Side chain swaps in a minibinder against a Rheinheimera LRAT domain protein

The surface this binder covers, on an LRAT domain-containing protein from Rheinheimera, is made mostly of loops and strands, with a short stretch of helix. It offers phenylalanines, leucines and isoleucines, mixed with polar side chains and backbone groups available for hydrogen bonding.

The target sequence is: MVKLSEVPLGALVVCEIFHLFEHTGIYIGEGQIVELQGTGLVRSVSVARFMDNRSGEELMVACDSRGNPIGNTAAAERAASQIFTYQTYDLISNNCHRFCCNCLSGRHWPVTSFFDLRQVLEQQLGHKILFKTIQTEPNCFR

The starting binder, 63 residues with three helices, is: SEYERRRAIAIAQLYALGGLKDYYMDKYESGKISEAEFRRHIKAILKAASKILEANNLIKEFF

Folding the sequences together gives this model.
């Protein structure tokens, strides 16, 4: 388990929807996550709002093999630069995973599934990644 | 209400597809199916889930 204070800029964060989908976003510090939301809005939201009305109960972060969260300052910058832009949301061809992949890689990969996202990220990093639950402290919901 | 009943059925169907996804993930991780085979099953599952979500106006609610 990882404290939110240990999550670096540009980390990939994940929650679940229906035990079927992963919903992904880019951590940009100060308890804020940038996501492509199902309406098509790229927005910055708190941890609580990122998880709100989604069926998953845990927030996770991508980590290296030693369990340390992986940062990516360029990804954080690319994510933040897109806040309040609009994209047509499509669960297959332009979803949250594709948005995150573009932020993390700086390229447009044909990502559809969370499996696709993991493979591109692992290829770029040169190592496997694992996901650890983020411990959310009560004060992060104030 | 009829809306709440339809929504509950759709969510149950989505959880069932989640179980099917887990089944194929286990087969892939244990080496029983190829990556190509796994990707075909996952793509089919995601397409079925997308139809359920769209038919019930659930994408904006949960994504």

Every structure and binding change described here is computed, and none is measured in the lab. Each round makes one or two swaps in the best design so far, called the reference, which at first is the starting binder.

In the starting model, the binder's first helix lies along target residues Phe18, His19 and Leu20. Its second runs from the target's Phe115 past Phe21 to Leu91. Its third helix and tail meet the target around Gly38, Arg54 and Tyr89.

Round 1 makes L17P in the first helix, where Leu17 rests against the target's Leu20. Carrying this swap, the modelled complex appears far less stable than the reference. The variant cannot be placed reliably on the target. Proline lacks the backbone NH that a helix needs, so it probably distorts this one.

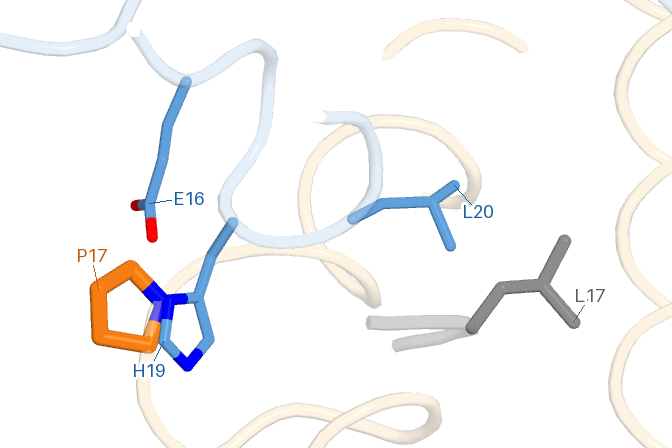
L17P laid onto the earlier design's pose, with the old side chain gray, the new one orange, and target residues Glu16, His19 and Leu20 blue. The close-ups each come from a single predicted structure, whose polar contacts are dashed; the description keeps to bonds found in a majority of the models.

Round 2 is A49F/F63Q. Binder Ala49 touches the target's Phe21, while the binder's terminal Phe63 nestles among target residues Ile17, Phe21, Tyr89 and Leu91. With this pair, the binder is predicted to hold the target more loosely. No trustworthy arrangement emerges. Crowding at 49, lost hydrophobic contact at 63, or both could be responsible.

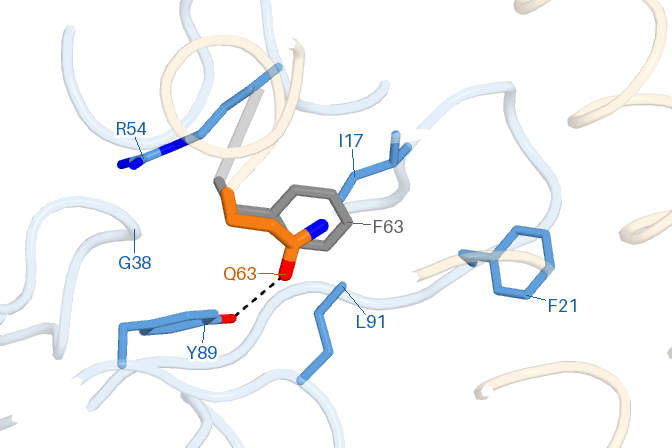
F63Q with target residues Ile17, Phe21, Tyr89 and Leu91.

Round 3 tries E61L in the third helix, where Glu61 hydrogen bonds through its backbone to the target's Asn53. The variant is predicted to be about as effective a binder as the reference, which stays. Leu61 only grazes Asn53, and binder Phe62 loses its contact there, suggesting that these interactions contribute little.

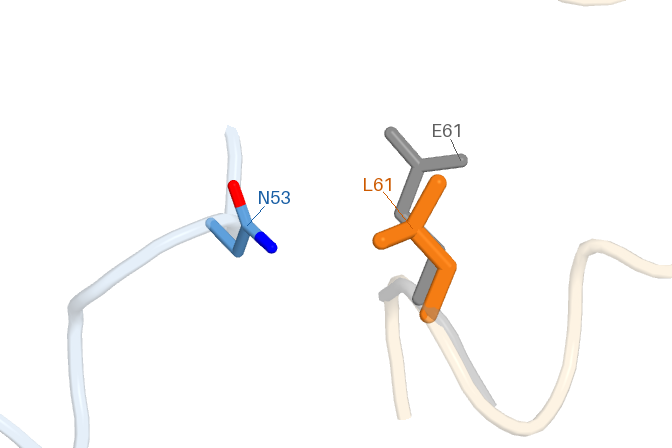
E61L with the target's Asn53.

Round 4 combines D22S/E61S. Binder Asp22 touches and hydrogen bonds to the target's His19, and Glu61 has its backbone bond to Asn53. The computed complex appears about as stable as the reference, so neither swap is kept. Ser61 retains the bond, while Ser22 makes no lasting target contact. The link from Asp22 to His19 seems dispensable.

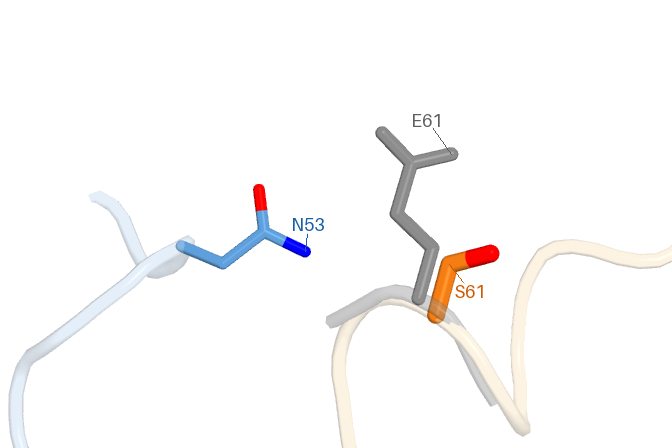
E61S with the target's Asn53.

Round 5 reverses a charge with K60E. Binder Lys60 leans on the target's Thr39 and bonds through its backbone to Gln37. This binder is expected to bind much like the reference and is set aside. Glu60 preserves both contacts, probably because neither depends on charge.

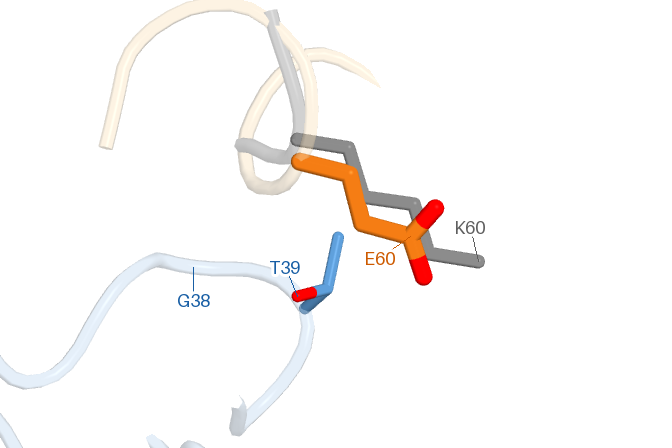
K60E with target residues Gly38 and Thr39.

Round 6 takes E61S alone, revisiting the backbone bond to the target's Asn53. The variant is modelled as an equally effective binder, leaving the reference unchanged. Ser61 makes the same bond, and together with the leucine result this suggests a tolerant position.

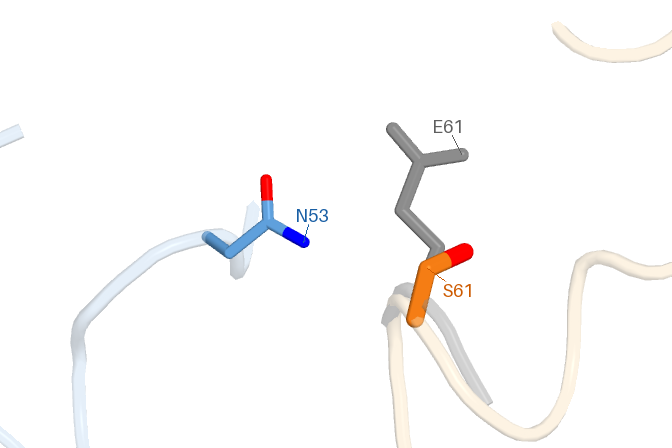
E61S beside target residue Asn53.

Round 7 is F63M. Besides its ring contacts, binder Phe63 makes backbone hydrogen bonds to the target's Gly38 and Arg54. With methionine, the predicted complex looks about as stable as the reference, which stands. Met63 keeps all those contacts, and binder Ser50 settles against the target's Leu91. A flexible hydrophobic chain can apparently stand in for the ring.

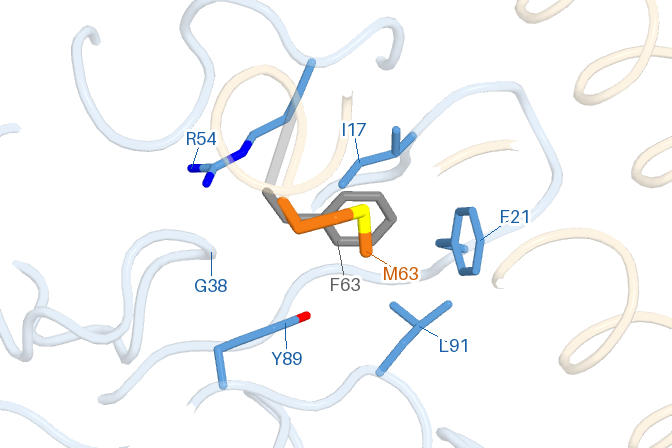
F63M with target residues Ile17, Phe21, Gly38, Arg54, Tyr89 and Leu91.

Round 8 puts F63I into the same hydrophobic cluster. This binder is predicted to bind more loosely. Ile63 keeps the backbone bonds but loses the target's Ile17, and binder Ile59 loses Tyr89, although binder Lys47 and Ser50 gain contacts with the target's Ile92 and Leu91. Isoleucine branches close to the backbone, which may fit this site poorly.

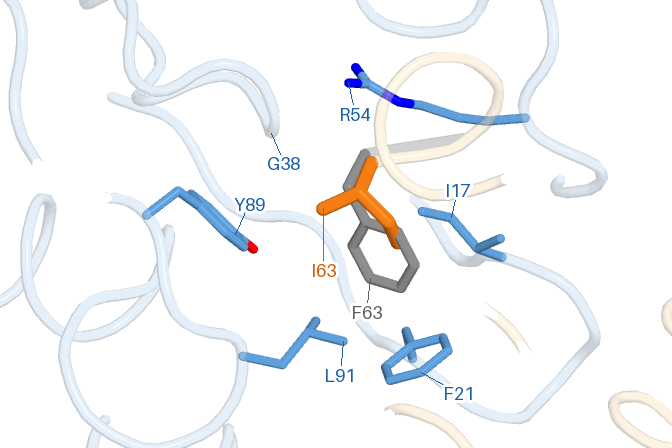
F63I with target residues Ile17, Phe21, Gly38, Tyr89 and Leu91.

Round 9 pairs K60E/F63L, changing the lysine on the target's Thr39 and the ring in the cluster. The variant is expected to be about as good a binder as the reference and is not adopted. Glu60 keeps its contacts, while Leu63 holds the target's Tyr89 and Leu91 but loses Ile17 and Phe21. Losing Ile17 is therefore unlikely to explain the isoleucine result by itself.

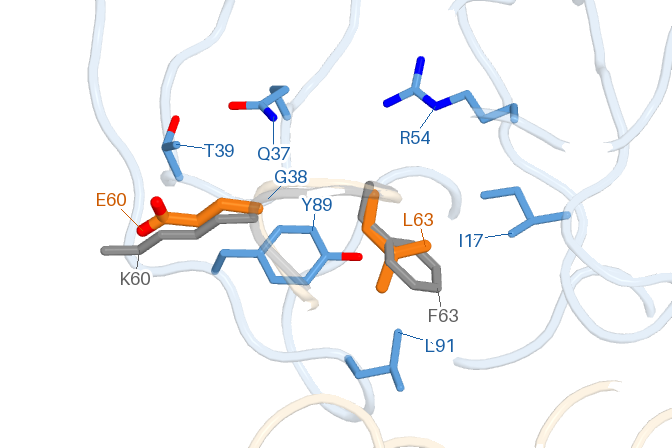
K60E/F63L with target residues Ile17, Gln37, Thr39, Tyr89 and Leu91.

Round 10 makes I59Y, where binder Ile59 sits against target residues Gly38, Tyr89 and Leu91. Carrying tyrosine, the modelled complex appears less stable than the reference. Its geometry is too uncertain to give contacts, but a long ring with a polar tip may not fit this space.

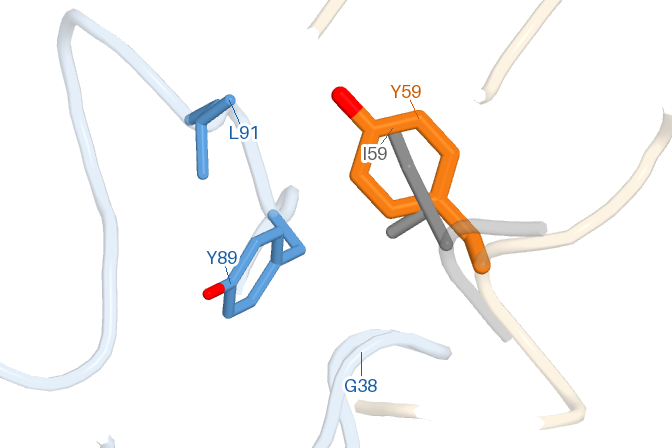
I59Y with target residues Gly38, Tyr89 and Leu91.

Round 11 tries L53W in the second helix, where Leu53 bridges the target's Phe21 and Leu91. The prediction is looser binding. The binder has no dependable placement, so the reason is a guess: tryptophan may be too bulky to lie between those side chains.

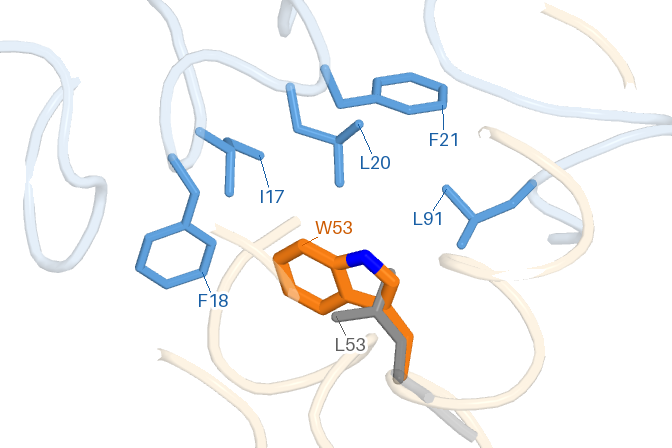
L53W with target residues Ile17, Phe18, Leu20, Phe21 and Leu91.

Round 12 is S50Q, at a second-helix serine that only brushes the target's Leu91. The variant is predicted to be a stronger binder and becomes the reference. Gln50 lies against Leu91 and hydrogen bonds to the target's Asp90, while binder Phe62 loses Asn53. The longer polar side chain probably spans a gap that serine cannot.

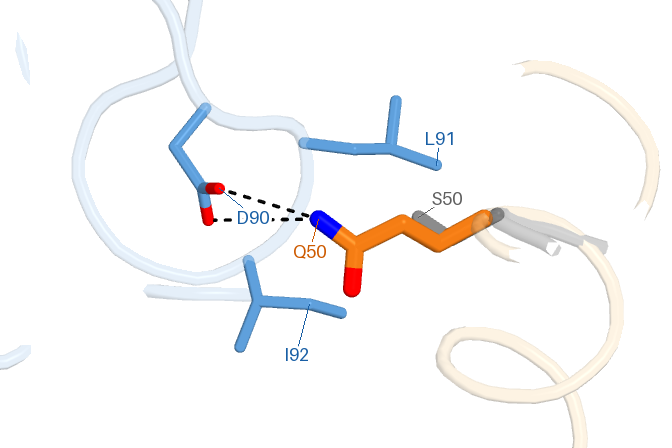
S50Q with target residues Asp90, Leu91 and Ile92.

Round 13 makes F63Y, with binder Phe63 now touching target residues Ile17, Phe21 and Leu91. The computed complex appears less stable than the reference. Tyr63 loses Phe21 but gains the target's Tyr89 and a backbone bond to His23. Binder Gln50 trades its Asp90 bond for one to the Leu91 backbone, and binder Asp22 leaves His19. Making room for the hydroxyl may shift the whole binder.

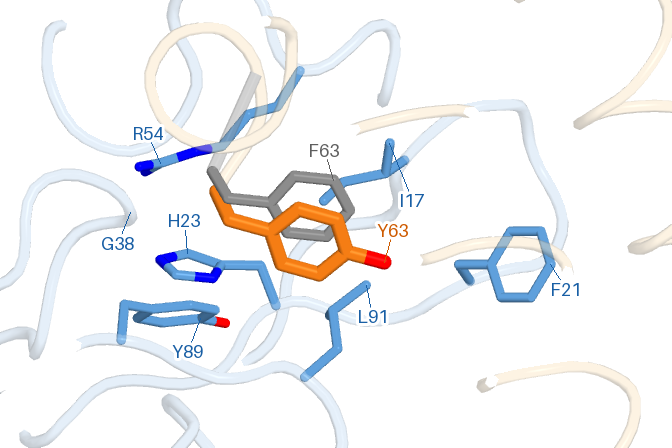
F63Y with target residues Ile17, Phe21, His23, Tyr89 and Leu91.

Round 14 tries I42L in the second helix, where Ile42 just reaches the target's Ser113. This binder is predicted to bind far more tightly, and the swap joins S50Q in the reference. Leu42 lightly touches the target's Ser113 and Phe115, and binder Leu53 picks up contact with Leu91. These small changes do not explain so large a gain, though leucine's greater preference for helices may help.

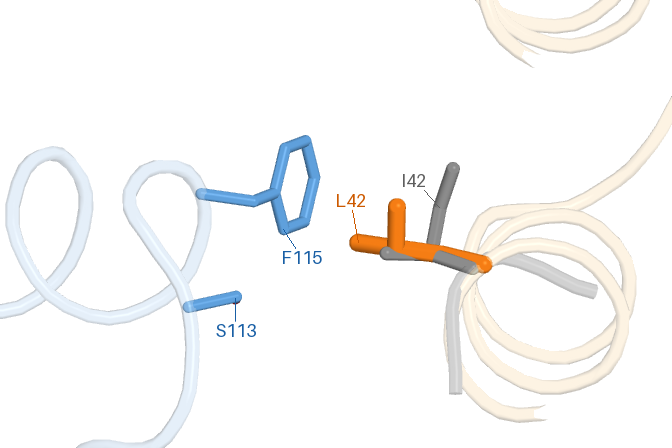
I42L with target residues Ser113 and Phe115.

Round 15 is E35Q. Binder Glu35 rests on the target's Phe115 and hydrogen bonds to Gln119. The variant is modelled as a comparable binder and is not carried forward. Gln35 keeps Phe115 but drops the bond, suggesting that neither the bond nor the charge matters much.

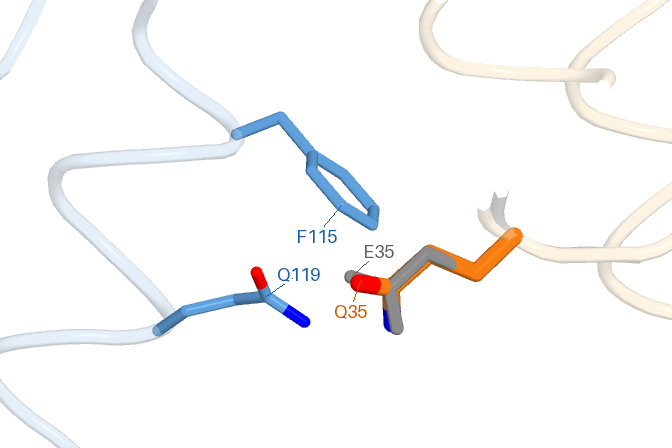
E35Q with target residues Phe115 and Gln119.

Round 16 combines I9T/K21R. Binder Ile9 has no persistent target contact, while Lys21 touches the target's Leu20, bonds to its backbone and forms a salt bridge with Glu22. The predicted complex appears about as stable as the reference, which remains. Thr9 stays off the target, and binder Leu14 loses Leu20. Arg21 repeats lysine's contacts, probably because it is also long and positive.

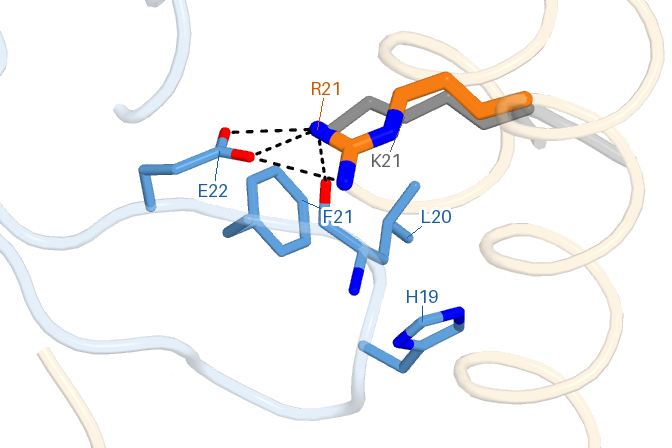
K21R with target residues His19, Leu20, Phe21 and Glu22.

Round 17 pairs K43L/A49G in the second helix. Lys43 makes no consistent target contact, and Ala49 meets the target's Phe21. With both swaps, the binder is expected to bind more tightly, and it becomes the reference. Leu43 skims the target's Ile92, and Gly49 skims Leu20 and Phe21. Binder Leu42 now presses on the target's Phe115 and binder Leu46 on Leu20, while binder Leu53 loses Leu91. The helix may seat a little differently, but neither swap can be credited alone.

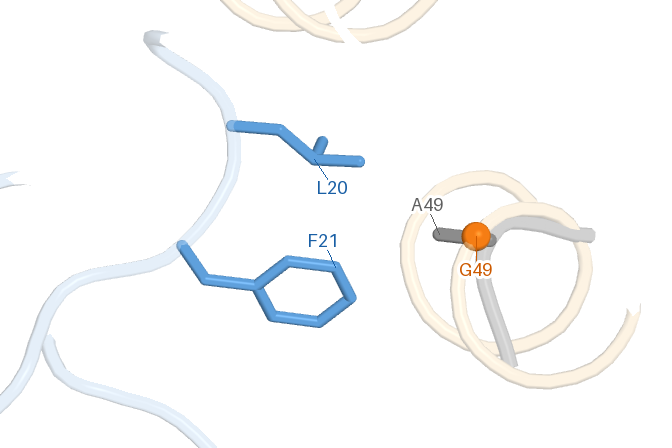
A49G with target residues Leu20 and Phe21.

The best design overall carries I42L/K43L/A49G/S50Q. Its interface is modelled with confidence, and it is predicted to bind far better than the start.

Its sequence is: SEYERRRAIAIAQLYALGGLKDYYMDKYESGKISEAEFRRHLLAILKAGQKILEANNLIKEFF

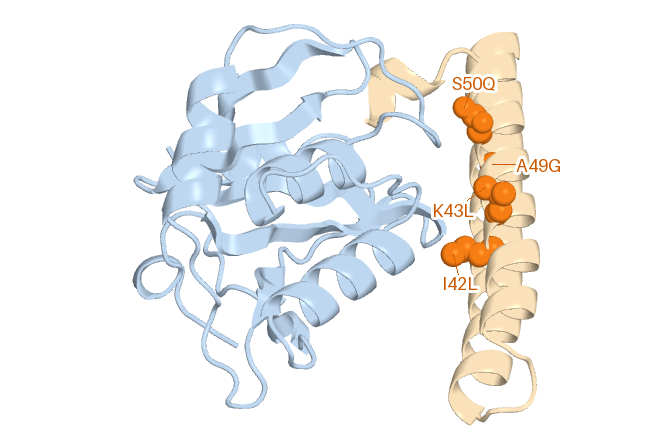
The whole final complex, with the target pale blue, the binder pale orange and side chains that differ from the start as orange spheres.

For this target, the predictions favor a hydrophobic face of well-fitted side chains. Binder Ile11, Leu14, Tyr15 and Leu17 cover the target's Phe18 to Leu20, and binder Tyr28, Phe38, Arg39 and Leu42 gather around its Phe115. Binder Leu46, Leu53, Ile59 and Phe63 cover the patch formed by the target's Phe21 and Leu91. Leucine is strongly preferred to isoleucine at binder position 42, and glutamine to serine at 50, with Leu43 and Gly49 favored as a pair.

On the binder, position 63 accepts phenylalanine, methionine and apparently leucine, and either lysine or arginine at 21 pairs with the target's Glu22. Positions 22, 35, 60 and 61 tolerate the swaps tried. The predictions argue against proline at 17, tryptophan at 53, tyrosine at 59, isoleucine or tyrosine at 63, and the combination A49F/F63Q.